# Reading an antibody interface with a HicA family toxin

The target is a bacterial HicA family toxin, from a type II toxin-antitoxin system. The site of interest on it is made mostly of strands and loops.

Target sequence: MPPKVRELISQLEKAGFANRGGKGSHRNFVHPNVVKPITVPGKPGDDAKQYIVRAVLRAIEESKNERQ

Starting antibody Fv, with heavy-chain (VH) and light-chain (VL) variable domains: VH: QVQLVQSGAEVKKPGSSVKVSCKASGYTFTDYWMHWVRQAPGQGLEWIGVIDPANGKAAYNQKFKGRATITADKSTSTAYMELSSLRSEDTAVYYCARRPLLGDPDRSLFDVWGQGTLVTVSS VL: QIQLTQSPSSLSASVGDRVTITCSASSSINNMYWYQQKPGKAPKAWIYKTSNLASGVPSRFSGSGSGTDYTLTISSLQPEDFATYYCQQFYKKPVTFGGGTKVEIK

Numbering is sequential along each chain and follows no antibody scheme. The site includes target R20, V30 and H31 on strands, and target G16, P32, N33 and V35 in loops.

Every structure and outcome here is computed, and none comes from an experiment. Each variant is built from and compared with the reference, meaning the best design so far.

## Heavy-chain W33→F

Problem: Would the antibody bind better or worse after heavy-chain W33→F?

Solution: Far worse, by prediction. In CDR-H1, the first heavy-chain binding loop, the tryptophan lies against target V30, H31 and P32. With phenylalanine, no reliable bound arrangement emerges. The smaller ring probably covers too little of this patch, and the starting design remains the reference.

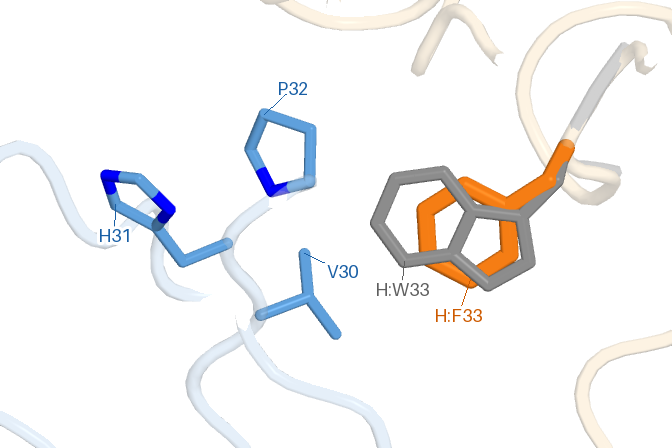
Heavy-chain W33→F on the reference pose, with the old side chain gray, the new one orange, and target V30, H31 and P32 blue. In every panel, a dashed line is a polar contact in that particular model; the text goes by what most predictions agree on, which may be fewer bonds.

## Heavy-chain W33→F and K57→Q

Problem: Could you tell me whether the variant with heavy-chain W33→F and K57→Q loses or gains affinity?

Solution: It loses a great deal of predicted affinity. Heavy-chain K57, in CDR-H2, rests on target G16 and P32, beside the tryptophan's patch. The variant cannot be placed with confidence. Since W33→F alone already does this, the glutamine's effect is unknown.

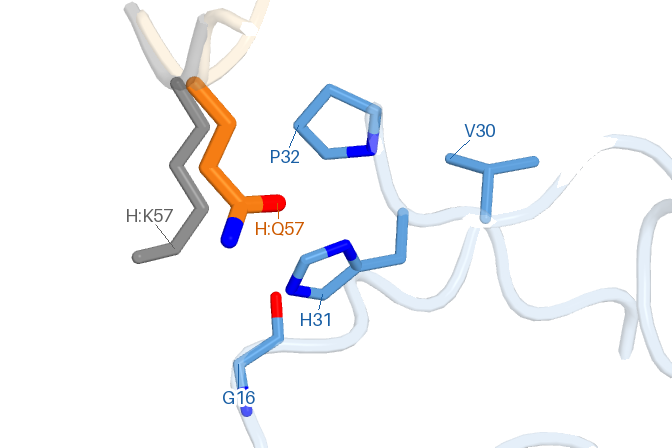
Heavy-chain K57→Q on the reference pose, with target G16, V30, H31 and P32.

## Heavy-chain P105→R and light-chain F90→Q

Problem: Should heavy-chain P105→R with light-chain F90→Q be avoided?

Solution: Not necessarily; the pair is predicted to be neutral. The CDR-H3 proline sits against target K36 and P37, and the CDR-L3 phenylalanine grazes target V35. Neither replacement keeps a consistent contact, the pose shifts, and heavy-chain K65 loses its salt bridge to target E66. The contacts do not explain why these losses are tolerated. Neither swap is kept.

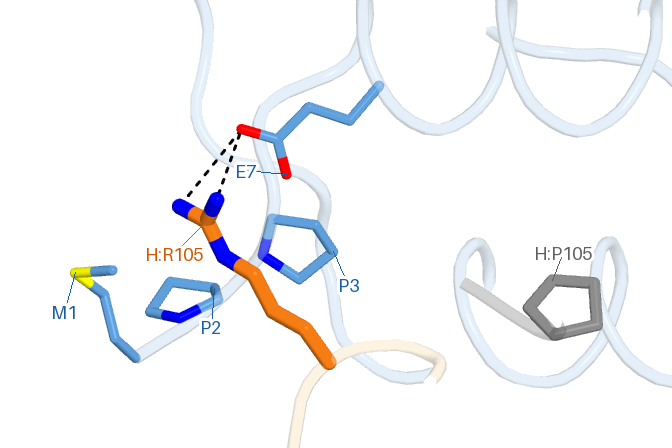
Heavy-chain P105→R, with the reference laid onto the variant's pose, near target M1, P2, P3 and E7.

## Heavy-chain D52→W and L102→H

Problem: Would heavy-chain D52→W with L102→H strengthen the antibody's grip?

Solution: No, the modelled grip weakens sharply. Both original residues engage target R20, the CDR-H2 aspartate through a salt bridge and the CDR-H3 leucine through packing. The variant finds no convincing fit, perhaps because the arginine loses two partners at once, though the swaps' effects cannot be separated.

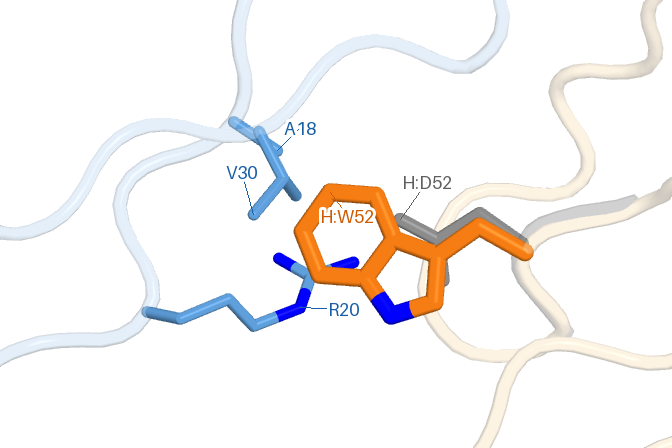
Heavy-chain D52→W on the reference pose, with target A18, R20 and V30.

## Light-chain P94→E

Problem: Would binding be better or worse after light-chain P94→E?

Solution: Much worse, the prediction suggests. This CDR-L3 proline has no lasting contact with the target, yet glutamate leaves the whole pose uncertain. Direct contacts offer no explanation. Proline restricts the backbone, so it may hold the loop in a useful shape.

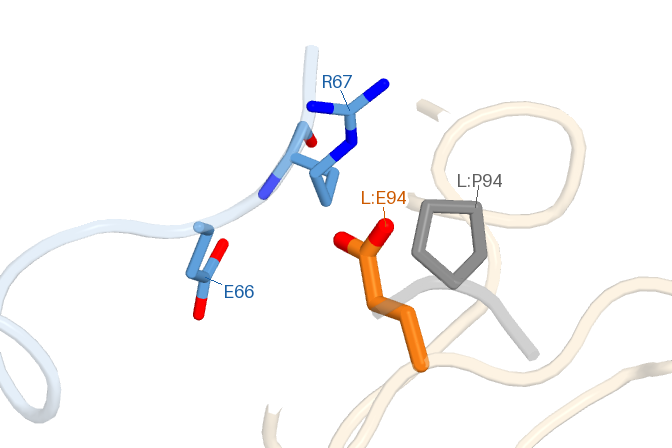
Light-chain P94→E on the reference pose, with target E66 and R67.

## Heavy-chain K57→V

Problem: Does the heavy-chain K57→V variant lose or gain affinity relative to the reference?

Solution: It is predicted to lose heavily. Lysine reaches target G16 and P32, whereas valine yields no dependable pose. Lysine's long hydrocarbon stem can serve as a packing surface, and a short, branched side chain probably cannot span the same distance.

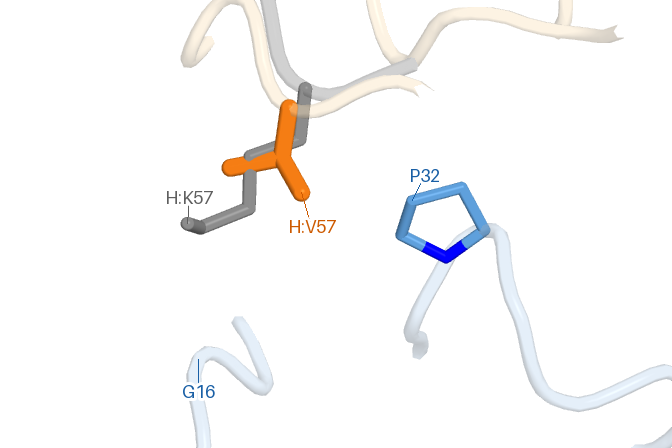
Heavy-chain K57→V with target G16 and P32.

## Heavy-chain V50→Y and light-chain K93→Q

Problem: Should heavy-chain V50→Y with light-chain K93→Q be avoided?

Solution: Not necessarily; computed binding is about the same. Originally, the CDR-H2 valine brushes target P32, while the CDR-L3 lysine hydrogen-bonds to that proline's backbone and leans on target N33. The variant docks differently: tyrosine meets target E61, and glutamine hydrogen-bonds with target E61 and K64 while packing against K64 and N65. Similar outcomes can thus hide different interfaces. The starting design is still the reference.

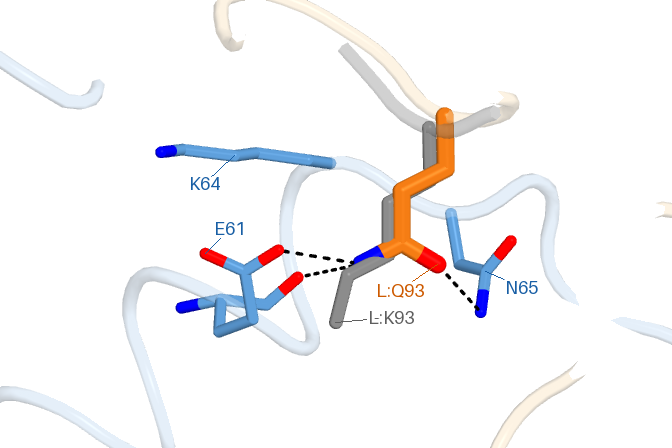
Light-chain K93→Q, with the reference laid onto the variant's pose, near target E61, K64 and N65.

## Heavy-chain A54→K

Problem: Would heavy-chain A54→K strengthen how the antibody holds the target?

Solution: Yes, predicted binding strengthens. The CDR-H2 alanine hardly reaches target R20, but lysine lies against it, and heavy-chain V50 now settles onto target P32. Two positive charges end up close together, which is normally unfavorable, so the added packing may outweigh the repulsion. This variant becomes the reference.

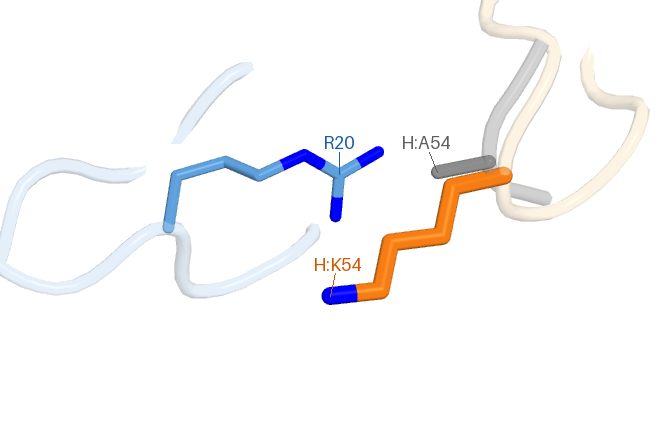
Heavy-chain A54→K with target R20.

## Heavy-chain K54→E and R99→T

Problem: Would the antibody bind better or worse after heavy-chain K54→E and R99→T?

Solution: Far worse, as modelled. In the reference, the lysine rests on target R20 and the CDR-H3 arginine skims target V35. Glutamate might seem a natural partner for target R20, but the variant has no trustworthy pose. Either swap, or both, could be responsible.

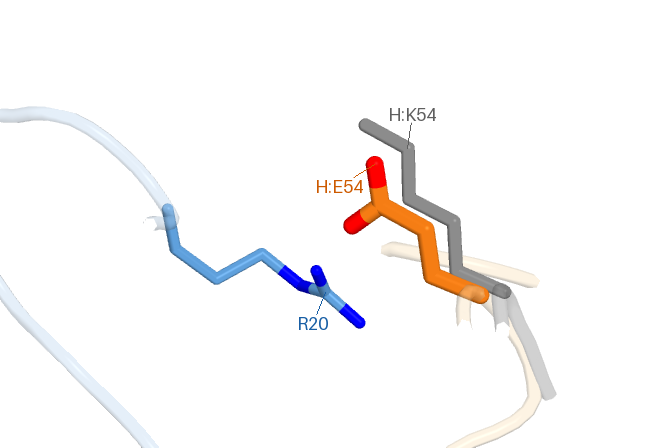
Heavy-chain K54→E on the reference pose, with target R20.

## Heavy-chain D52→E

Problem: Can you tell whether the heavy-chain D52→E variant loses or gains affinity?

Solution: Its expected affinity falls steeply. Aspartate forms the salt bridge with target R20, and although glutamate keeps the charge, the complex is no longer placed reliably. One extra methylene group may upset the geometry of the bridge.

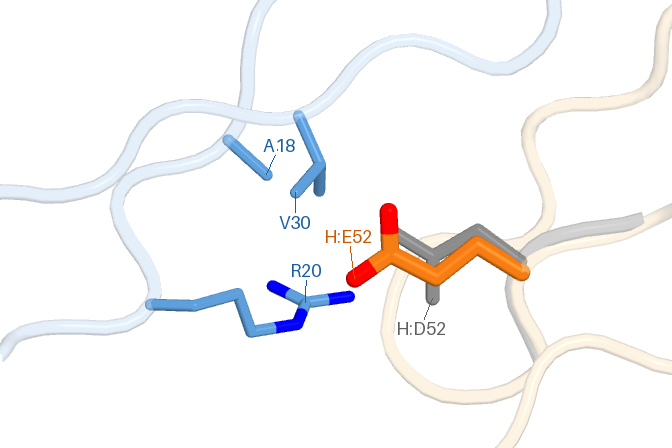
Heavy-chain D52→E on the reference pose, with target A18, R20 and V30.

## Light-chain K93→M

Problem: Should light-chain K93→M be avoided?

Solution: No, it boosts predicted binding. Methionine gives up lysine's hydrogen bond to the backbone of target P32 but stays against target N33. An uncharged side chain may be cheaper to withdraw from water here, more than repaying the lost bond. The swap joins heavy-chain A54→K in the reference.

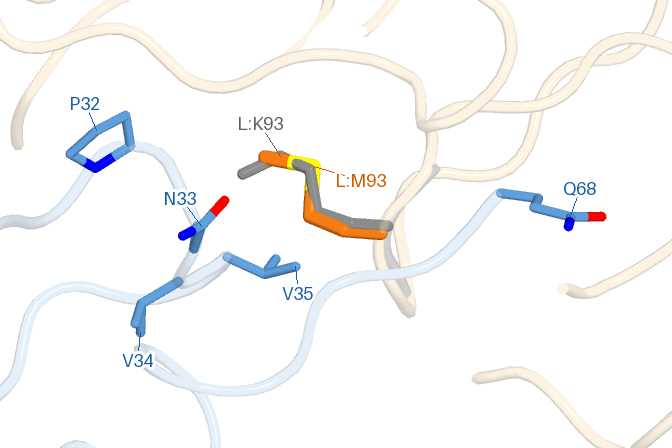
Light-chain K93→M with target P32, N33, V34, V35 and Q68.

## Heavy-chain D52→Y

Problem: Would heavy-chain D52→Y tighten the grip on the target?

Solution: No, the computed grip is far weaker. Tyrosine trades the salt bridge to target R20 for packing on target A18 and V30. Heavy-chain K54 loses touch with target R20, and heavy-chain K57 with target G16. The arginine gains hydrogen bonds from the backbones of heavy-chain L101 and G103, but these apparently cannot compensate.

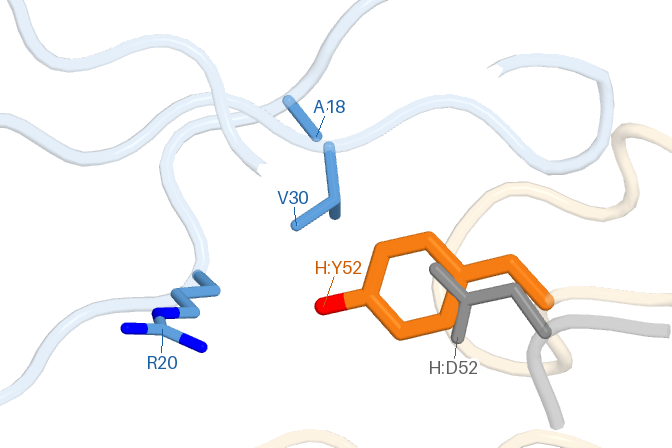
Heavy-chain D52→Y with target A18, R20 and V30.

## Heavy-chain K54→A

Problem: Would binding be better or worse after heavy-chain K54→A?

Solution: Much worse, according to the prediction. Returning to alanine removes both the nearby like charge and nearly all of this position's contact with target R20. Light-chain M93 picks up target V35, without rescuing the variant. This supports the idea that lysine's packing is worth its charge penalty.

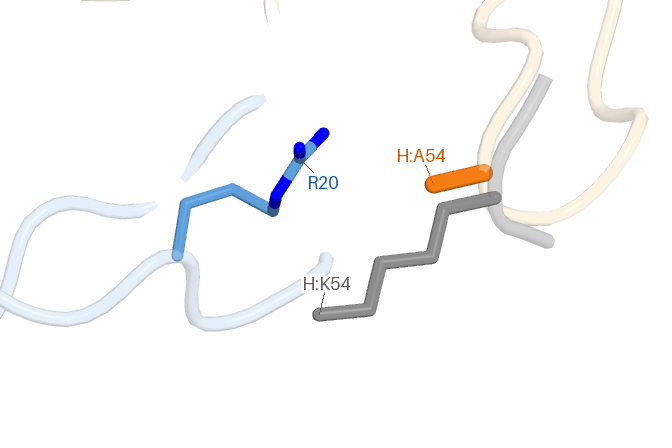
Heavy-chain K54→A with target R20.

## Heavy-chain K54→W and N55→Q

Problem: Could you say whether the variant with heavy-chain K54→W and N55→Q loses or gains affinity?

Solution: It loses much of its modelled affinity. Tryptophan, like lysine, lies against target R20. The neighboring asparagine only grazes target A18 and R20, while glutamine hydrogen-bonds to the backbone of target G16. Heavy-chain A59 loses contact with target N33. These changes do not clearly explain so large a drop, and neither swap can be singled out.

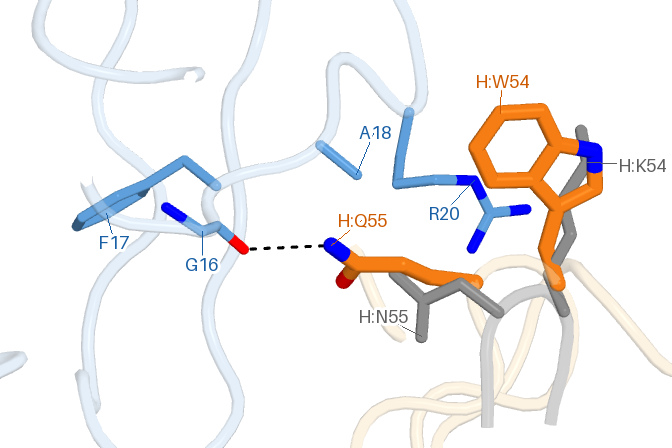
Heavy-chain K54→W and N55→Q with target G16, F17, A18 and R20.

## Light-chain M93→L

Problem: Is light-chain M93→L a swap to avoid?

Solution: Not necessarily; it is neutral in the prediction. Leucine keeps methionine's contact with target N33 and adds one with target R67. Either medium-sized hydrophobic side chain seems to suit the spot, and the reference retains methionine.

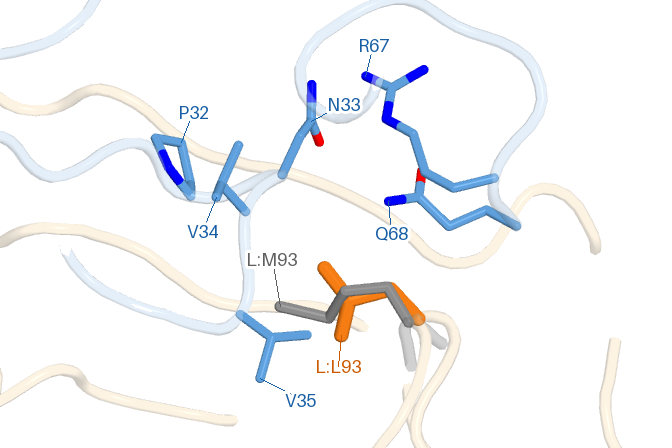
Light-chain M93→L with target P32, N33, V34, V35, R67 and Q68.

## Heavy-chain L101→I and light-chain V95→L

Problem: Would heavy-chain L101→I with light-chain V95→L strengthen the grip?

Solution: Yes, binding is predicted to strengthen. In CDR-H3, leucine contacts target V30, while isoleucine reaches target R20 as well. In CDR-L3, valine has no consistent contact, while leucine just reaches target V35. Light-chain M93 also settles against that valine, and the backbone of heavy-chain T30 gains a hydrogen bond to target R20. The fit appears snugger, though neither swap can take sole credit. Both are kept.

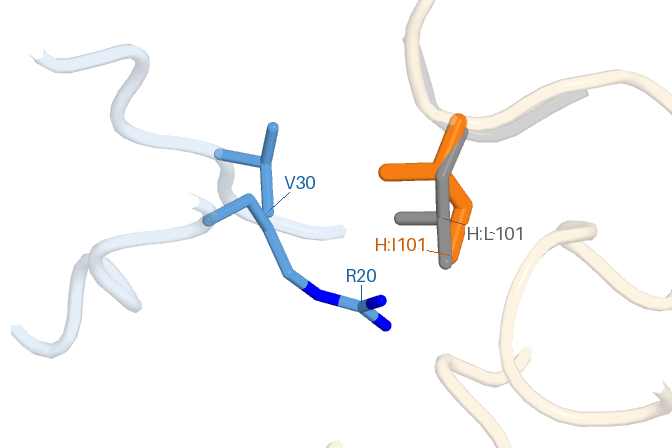
Heavy-chain L101→I with target R20 and V30.

## The resulting design and what the target asks for

The best design overall carries heavy-chain A54→K and L101→I with light-chain K93→M and V95→L. Its interface is modelled with confidence, and it is predicted to bind far better than the start.

Final sequence: VH: QVQLVQSGAEVKKPGSSVKVSCKASGYTFTDYWMHWVRQAPGQGLEWIGVIDPKNGKAAYNQKFKGRATITADKSTSTAYMELSSLRSEDTAVYYCARRPILGDPDRSLFDVWGQGTLVTVSS VL: QIQLTQSPSSLSASVGDRVTITCSASSSINNMYWYQQKPGKAPKAWIYKTSNLASGVPSRFSGSGSGTDYTLTISSLQPEDFATYYCQQFYKMPLTFGGGTKVEIK

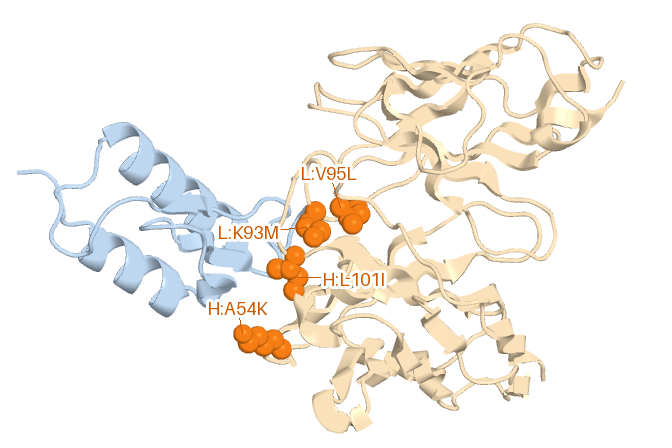
The whole final complex, with the target pale blue, the antibody pale orange, and side chains that differ from the start as orange spheres.

The predictions favor broad coverage of target V30, H31 and P32 by tryptophan at heavy-chain 33, with a long lysine at heavy-chain 57 extending to target G16. Around target R20, they favor a short acidic aspartate at heavy-chain 52 and a packing lysine at heavy-chain 54, accompanied in the best design by aliphatic side chains at heavy-chain 101 and 102. Beside target N33, they prefer methionine or leucine at light-chain 93, followed by proline at 94.

They argue against shrinking the side chains at heavy-chain 33, 54 or 57, against lengthening or enlarging heavy-chain D52 even when its charge is preserved, and against glutamate in place of light-chain P94. At this site, predicted binding appears to depend on reach and shape as well as on matching charges.